# Designing an antibody Fv against HPr

Our target is HPr from Eubacterium, a small phosphocarrier protein of the kind bacteria use in sugar uptake. The site is a largely helical face, where isoleucine and methionine side chains sit among polar and charged residues in the neighbouring loops and strands.

Here is the target, which may be one domain of the protein: MKSFKHNIKDELGLHARPASVLATEAKKYSSKITVTANDKTVDGASMIGLMTMALKHGQEITINIEGDDEDNAYAGLQALCQESV

And here is our starting Fv: VH: EVQLQESGPSLVKPSQTLSLTCSVTGDSVGSGAWSWIRKFPGNKLEYMGYIFHNGYTDYHPSLKSRISITRDTSKNQYYLQLNSVTTEDTATYYCASAELDVWGAGTTVTVSS VL: DIVLTQSPATLSVTPGDSVSLSCRASQSIKSLLHWYQQKSHESPRLLIKYASTLVSGIPSRFSGSGSGTDFTLSINSVETEDFGMYFCQQDYDIHLTFGGGTKLEIK

Modelled complex:
């Protein structure tokens, strides 16, 4: 199991574009990937789930990763969040 | 406790616009995310679209040319408009939260001459 | 669209029986599969989210399993209030789809 925290960089929060980018990356891995914020947890591959969290710029999220490819998912998701989320 | 209730006509003629209202209590329409789902005769459920707190909408591609979902935060309501209806639009229409965990009771709409 | 195929279409059982309902996806959807119950003249009720997470307030005789393409809803010791329609639904794609349903009826 691997985990990291990230602060939403997008000025409009986790709207359709950053939500789509994150969900697309999460779909690359067989690991279970969850996003937690405000005591709500959704699957990272669900664009609808991500958007319903109503996350704003600067809000902290926790990404949890567990599975056979968790090391690759951790590296890929961390890099993606730093660049595009 | 969040509650949703659909209202609108039970009969609409072909080629007309179907307009439905969802009244929300226990939460603010402007801070939540809300959907429309319909159930056809024969028990087939179909996602129609969503409206999110930031005003973003998503619609099923088969409906995109004739559907509109809007909201009025002062009335705490959101709306479905479906243009150019045919008999194939006869269904029970539900409003629901975006997570589909809270549903209205449903309203049956028949499209017939 | 992602097609969800539920089987059987109808399942006739006696109260006290244990049953399993199948949902198969046309492509891998990981665990983004949810289960609903709908009784006559009622709206759908969410039972299970993300394949296996029991929703608060749903009886523990309900459980879900599976990932990828094959998913199962299990009811241990069916009670009379459990008869009705059961639907699976996916949110792997932004354009959500539902299965065709399984009718659980009294034998």
């Amino acid at each position: 199991m691997k985990s990291f925290k990230h602060n939403i960089k997008d000025e409009l929060g986790l709207h359709a574009r950053p939500a789509s980018v994150l969900a697309t990356e999460a779909k690359k891995y067989s690991s279970k990937i969850t996003v937690t914020a405000n005591d709500k947890t959704v699957d990272g591959a669900s664009m609808i789930g991500l958007m319903t969290m109503a996350l704003k710029h600067g809000q902290e999220i926790t990404i949890n990763i567990e599975g056979d490819d968790e090391d690759n998912a951790y590296a890929g998701l961390q890099a993606l969040c730093q660049e595009s989320v | 406790e969040v509650q949703l209730q659909e209202s609108g006509p039970s009969l609409v003629k072909p080629s007309q616009t179907l307009s439905l209202t969802c009244s929300v209590t226990g939460d603010s329409v402007g801070s939540g995310a809300w959907s429309w789902i319909r159930k056809f005769p024969g028990n087939k459920l179909e996602y129609m679209g969503y409206i999110f707190h930031n005003g973003y909408t998503d619609y099923h591609p088969s409906l995109k040319s004739r559907i509109s979902i809007t909201r009025d935060t002062s009335k705490n309501q959101y709306y479905l408009q479906l243009n150019s209806v045919t008999t194939e639009d006869t269904a029970t229409y539900y409003c629901a939260s975006a997570e589909l965990d809270v549903w209205g009771a449903g309203t049956t709409v028949t499209v017939s001459s | 669209d992602i097609v969800l195929t539920q089987s059987p279409a109808t399942l006739s059982v006696t109260p006290g029986d244990s049953v399993s309902l199948s949902c198969r996806a046309s492509q891998s959807i990981k665990s983004l599969l949810h289960w609903y119950q709908q009784k006559s003249h009622e709206s759908p009720r969410l039972l299970i989210k993300y394949a296996s997470t029991l929703v608060s307030g749903i009886p523990s005789r309900f459980s879900g399993s599976g990932s990828g393409t094959d998913f199962t809803l299990s009811i241990n010791s069916v009670e009379t209030e459990d008869f009705g329609m059961y639907f699976c639904q996916q949110d792997y794609d932004i354009h959500l789809t539902f299965g065709g349903g399984t009718k659980l009826e009294i034998k």

Antibody residues always carry HC or LC, for heavy or light chain, and all other residues belong to HPr. Numbering runs sequentially along each chain. Every structure and binding change you will meet is a computer prediction, not an experimental observation.

A script chooses the replacements. Each design is built on the best one so far, which we call the baseline, and is compared with it.

## 1. HC F52Y + LC Y92E

We begin with HC F52Y + LC Y92E. Predicted call: greatly reduces binding.

In the starting design, HC Phe52 in CDR-H2 rests against HPr's Met51. LC Tyr92 in CDR-L3 lies along Lys27 and hydrogen-bonds to it through its own backbone. The variant has no reliable bound structure, so we cannot read its new contacts. A hydroxyl in greasy surroundings could be costly, as could losing the ring beside the lysine, and we cannot separate the two.

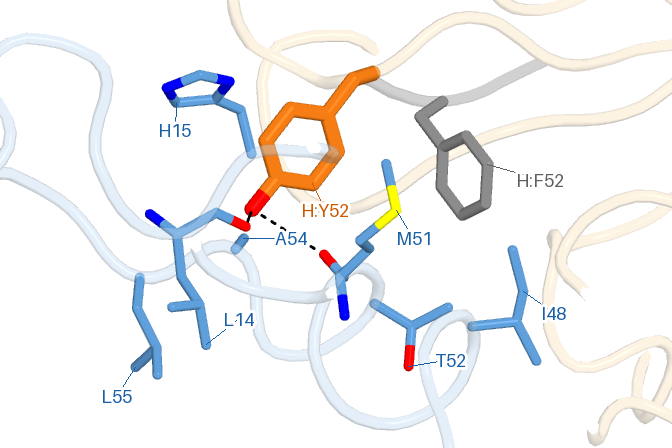
HC F52Y near HPr's His15, Ile48, Met51 and Thr52, with the old side chain gray, the new one orange and target residues blue. The close-ups each come from a single predicted structure, whose polar contacts are dashed; a bond that most other predictions lack is treated as absent in the text.

## 2. HC F52Y + LC Y50F

The HC F52Y + LC Y50F variant is predicted to bind the target far worse.

LC Tyr50, in CDR-L2, normally covers Val42 and Asp43 and hydrogen-bonds to the Asp43 backbone. Phenylalanine keeps the ring but lacks the hydroxyl. Again, the model settles on no trustworthy complex. HC F52Y appears in both designs so far, which makes it a suspect, although we never see it alone.

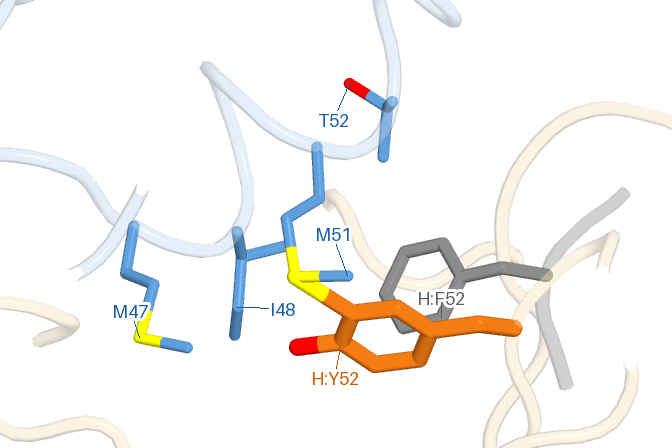
HC F52Y with HPr's Met47, Ile48, Met51 and Thr52.

## 3. HC A33S + LC Y50N

Next to the baseline, the HC A33S + LC Y50N variant is predicted to bind better.

In CDR-H1, HC Ser33 only grazes Thr52, just as the alanine did. LC Asn50 gives up the tyrosine's packing and hydrogen bond, and merely brushes Asp43. The visible gain is elsewhere: HC His53 now hydrogen-bonds to the backbone of Met51. Perhaps the Fv settles a little differently, though we cannot say which replacement is responsible. Evidently LC Tyr50 is dispensable here. We carry both replacements forward.

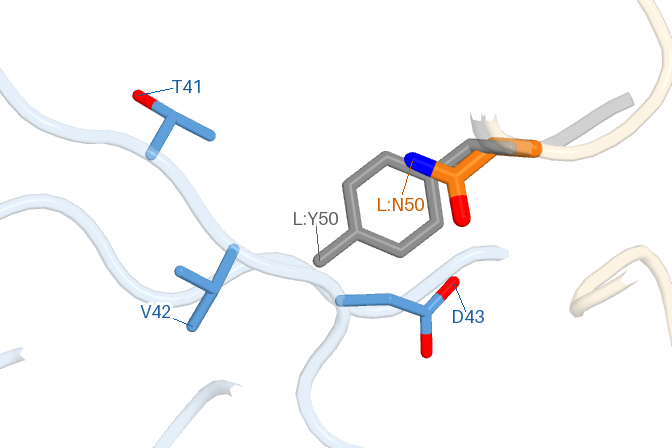
LC Y50N beside HPr's Thr41, Val42 and Asp43.

## 4. HC N54G + LC L32T

Now we look at HC N54G + LC L32T. Predicted call: sharply reduces binding.

HC Asn54, in CDR-H2, has only a glancing contact with His15, and glycine keeps no lasting one. LC Leu32, in CDR-L1, sits against Asp43 and Ala45, whereas the shorter threonine reaches only Asp43. That lost coverage may matter, and glycine may also loosen its loop. The baseline stays.

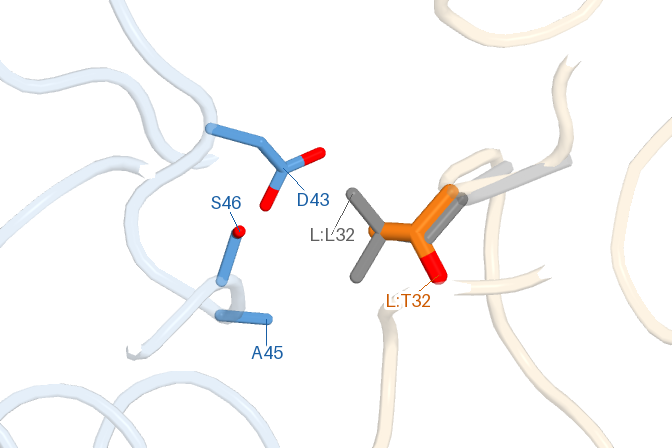
LC L32T with HPr's Asp43, Ala45 and Ser46.

## 5. HC E99L + LC D91E

The HC E99L + LC D91E variant is predicted to bind the target better.

HC Glu99, in CDR-H3, began with a salt bridge to Lys40, but in this baseline it simply leans on Thr52. Leucine keeps that contact and adds Ile48, putting hydrocarbon against hydrocarbon. In CDR-L3, LC Glu91 preserves the aspartate's hydrogen bond to Ser46, while its longer chain also nestles against Ser46 and Ile48.

LC Leu96 loses its own contact with Ile48, but the trade appears worthwhile. Either replacement, or both, could account for the gain, and both enter the baseline.

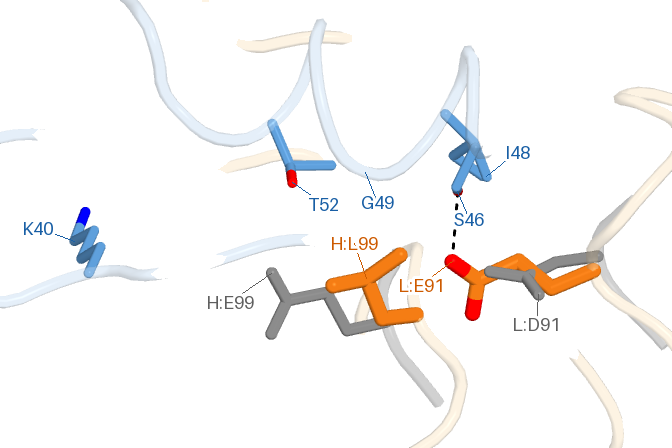
HC E99L + LC D91E around HPr's Lys40, Ser46, Ile48 and Thr52.

## 6. HC G32E

Next to the baseline, the HC G32E variant is predicted to bind about equally well.

HC Gly32, in CDR-H1, makes no consistent contact with HPr. Glutamate just reaches Lys40. You might expect opposite charges to help, but no salt bridge forms, and a passing encounter at a watery edge is probably worth little. We keep the glycine.

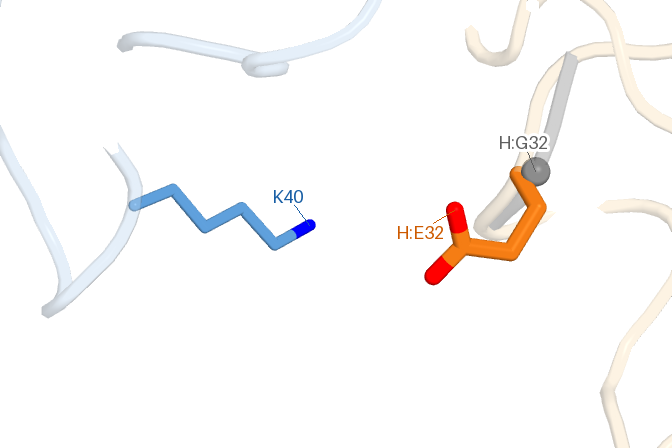
HC G32E and HPr's Lys40.

## 7. HC Y50E + LC Y92D

Next comes HC Y50E + LC Y92D. Predicted call: greatly reduces binding.

HC Tyr50, in CDR-H2, presses on Ile48, and LC Tyr92 on Lys27. With both rings turned into acids, no dependable bound structure emerges. A charge beside isoleucine is plausibly expensive, because it must shed water without finding a partner. Notice also that both designs offering Lys27 an acid fare poorly, though each carries a second change.

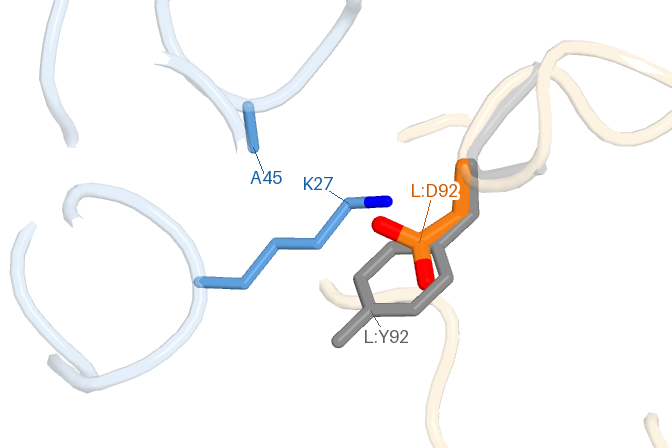
LC Y92D, laid onto the earlier design's pose, with HPr's Lys27 and Ala45.

## 8. HC Y50V

The HC Y50V variant is predicted to bind the target better.

Valine gives up the tyrosine's contact with Ile48 and makes no steady one of its own. Meanwhile, LC Leu96 returns to Ile48. My reading is that the large ring crowds this region, and a small, uncharged side chain lets its neighbours fit. So removing a contact can help, and here a single replacement earns the credit. This becomes our baseline.

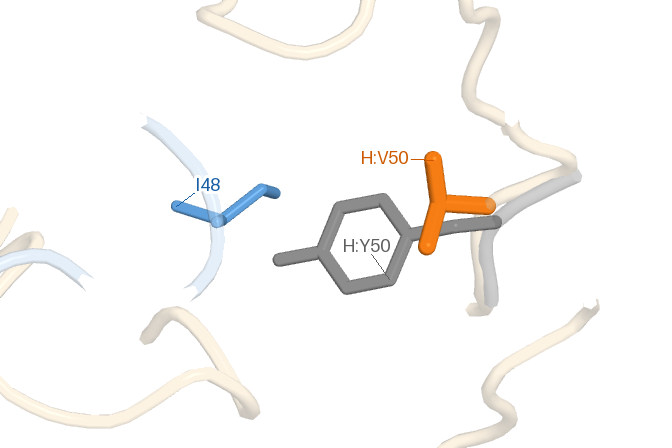
HC Y50V next to HPr's Ile48.

## 9. HC F52R + LC Y92P

Next to the baseline, the HC F52R + LC Y92P variant is predicted to bind far worse.

By now HC Phe52 spans Ile48, Met51 and Thr52. Arginine keeps Met51 but otherwise turns to His15. LC Pro92 leaves Lys27 and makes a backbone-to-backbone hydrogen bond with Met47.

The disturbance spreads. HC Tyr56 loses Ala16 and Met51, and HC Leu99 loses Thr52, although LC Ile94 picks up Met51. A charge on the hydrophobic patch and a proline in the loop could each cause such a rearrangement. We keep neither.

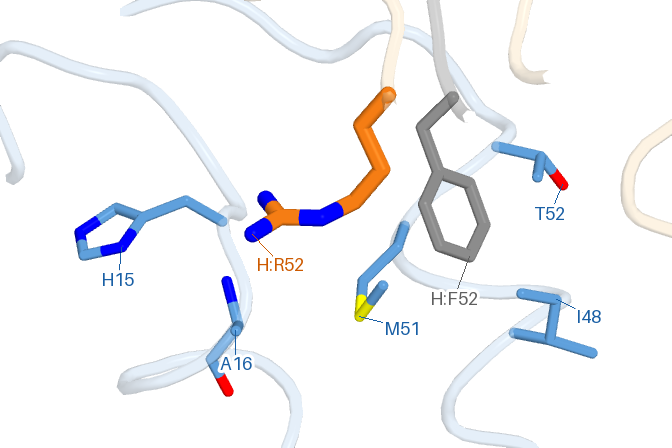
HC F52R among HPr's His15, Ala16, Ile48, Met51 and Thr52.

## 10. LC L32S

We turn to LC L32S. Predicted call: reduces binding.

In the current baseline, LC Leu32 lies across Asp43, Ala45 and Ser46. Serine exchanges all that for a hydrogen bond to Asp43. An exposed aspartate already has water for a partner, so the new bond probably cannot repay the lost packing. The leucine stays.

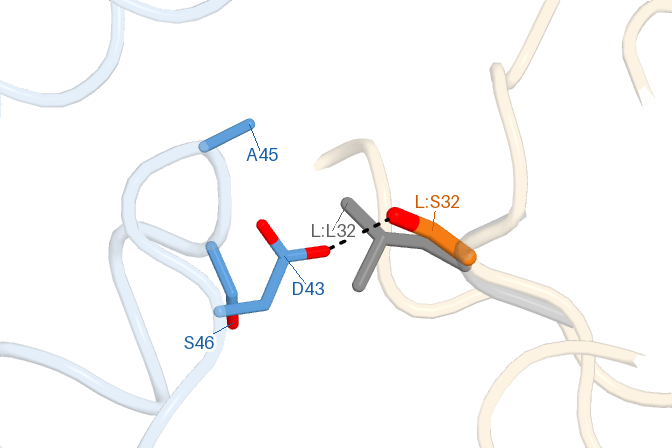
LC L32S facing HPr's Asp43, Ala45 and Ser46.

## 11. LC L32D

The LC L32D variant is predicted to bind the target worse.

Aspartate still touches Asp43, but it loses Ala45 and Ser46 and brings negative charges together. Repulsion may contribute. Yet neutral serine also does worse, so the common explanation is more likely the loss of leucine's broad contact. The baseline is unchanged.

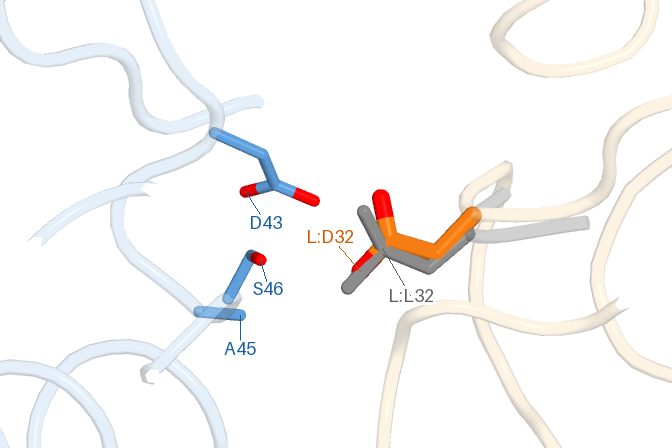
LC L32D with HPr's Asp43, Ala45 and Ser46.

## 12. HC Y56Q

Next to the baseline, the HC Y56Q variant is predicted to bind about as well.

HC Tyr56, in CDR-H2, rests on Ala16 and Met51. Glutamine instead hydrogen-bonds to the Ala16 backbone, and HC Phe52 slips off Thr52. Here the polar bond seems roughly to balance the lost packing, so this position has some latitude. We retain the tyrosine.

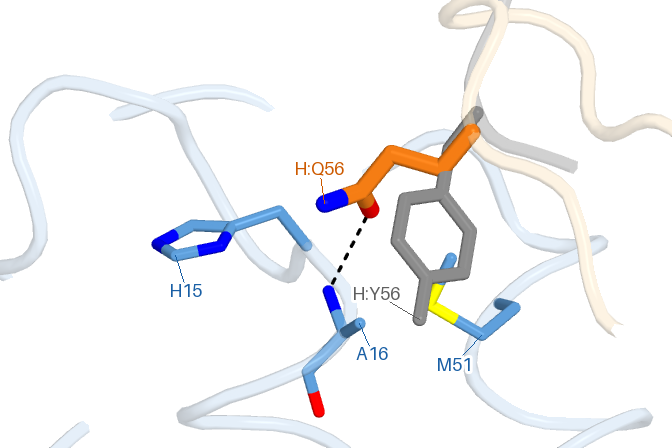
HC Y56Q near HPr's His15, Ala16 and Met51.

## 13. LC L32G + LC Y92F

Now consider LC L32G + LC Y92F. Predicted call: reduces binding.

LC Gly32 has no side chain to cover Asp43, Ala45 and Ser46, and it loses steady contact with HPr. LC Phe92 reproduces both the tyrosine's packing on Lys27 and its backbone hydrogen bond. The contacts therefore point toward the missing leucine, in line with the single replacements there, although phenylalanine is not tested alone. Neither is carried forward.

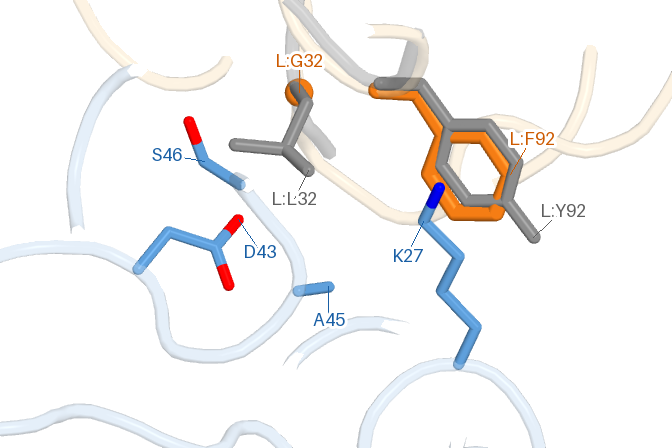
LC L32G + LC Y92F with HPr's Lys27, Asp43, Ala45 and Ser46.

## 14. HC A98L

The HC A98L variant is predicted to bind the target far worse.

HC Ala98, in CDR-H3, lightly touches Ile48 and Thr52. Leucine packs against both, which sounds attractive, but HC Phe52 loses Thr52. The contacts alone do not explain so large a drop. I suspect crowding, since HC Phe52 and HC Leu99 already occupy this surface. We keep the alanine.

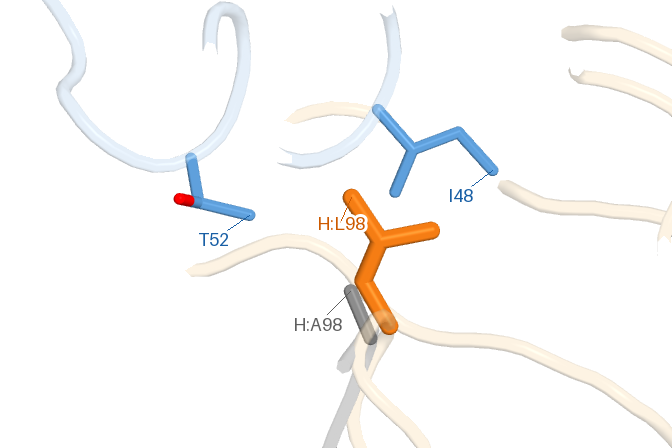
HC A98L against HPr's Ile48 and Thr52.

## 15. HC S33K + LC Y92A

Next to the baseline, the HC S33K + LC Y92A variant is predicted to bind far worse.

Where HC Ser33 only skims Thr52, lysine lies against it and hydrogen-bonds to its backbone. However, HC His53 loses its bond to the Met51 backbone. LC Ala92 keeps the backbone bond to Lys27 but no longer packs against it. The long lysine may displace its neighbours, the missing ring may matter, or both. The baseline stands.

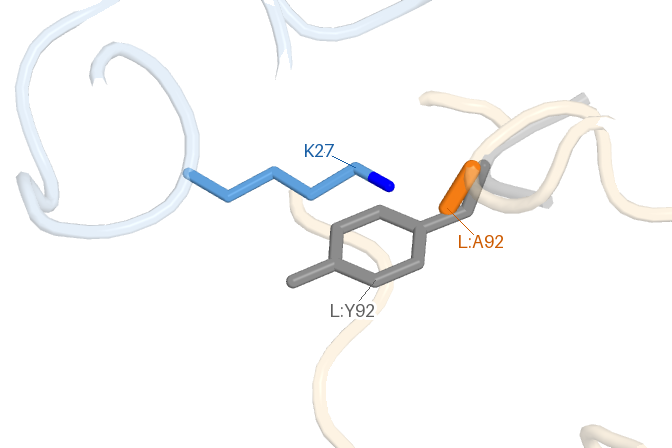
LC Y92A beside HPr's Lys27.

## What HPr wants from a binder

Our best design is number 8, carrying HC A33S + Y50V + E99L and LC Y50N + D91E. Its modelled interface is confident, and it is predicted to bind far better than the start.

Here is its sequence: VH: EVQLQESGPSLVKPSQTLSLTCSVTGDSVGSGSWSWIRKFPGNKLEYMGVIFHNGYTDYHPSLKSRISITRDTSKNQYYLQLNSVTTEDTATYYCASALLDVWGAGTTVTVSS VL: DIVLTQSPATLSVTPGDSVSLSCRASQSIKSLLHWYQQKSHESPRLLIKNASTLVSGIPSRFSGSGSGTDFTLSINSVETEDFGMYFCQQEYDIHLTFGGGTKLEIK

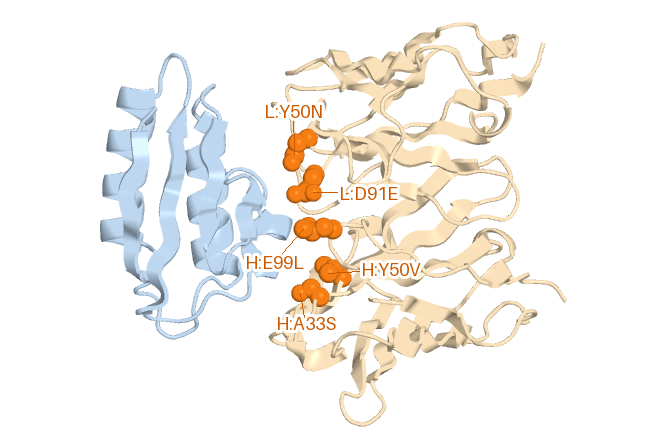
The whole final complex, with HPr pale blue, the Fv pale orange and side chains that differ from the start as orange spheres.

The predictions favor a well-fitted hydrophobic cover over HPr's Met47, Ile48, Met51 and Thr52. HC Phe52, HC Leu99, LC Ile94 and LC Leu96 supply it. Next to them, the favored side chains are small: valine at HC 50, alanine at HC 98 and, less certainly, serine at HC 33.

Around that centre, the preferred model keeps LC Leu32 across Asp43, Ala45 and Ser46, and an aromatic ring at LC 92 along Lys27. LC Glu91 hydrogen-bonds to Ser46, and HC His53 to the Met51 backbone. LC Lys30, never varied, bonds to the backbone of Ala26, Tyr29 and Ser31. HC 56 accepts tyrosine or glutamine, and LC 50 need not be aromatic.

The predictions argue most directly against shrinking LC Leu32 or making it polar, and against leucine's bulk at HC 98. Paired replacements also caution against adding charge or a hydroxyl at HC 52, putting an acid at HC 50, or removing the ring at LC 92. Above all, they favor side chains that leave their neighbours room to fit over those that simply add a contact.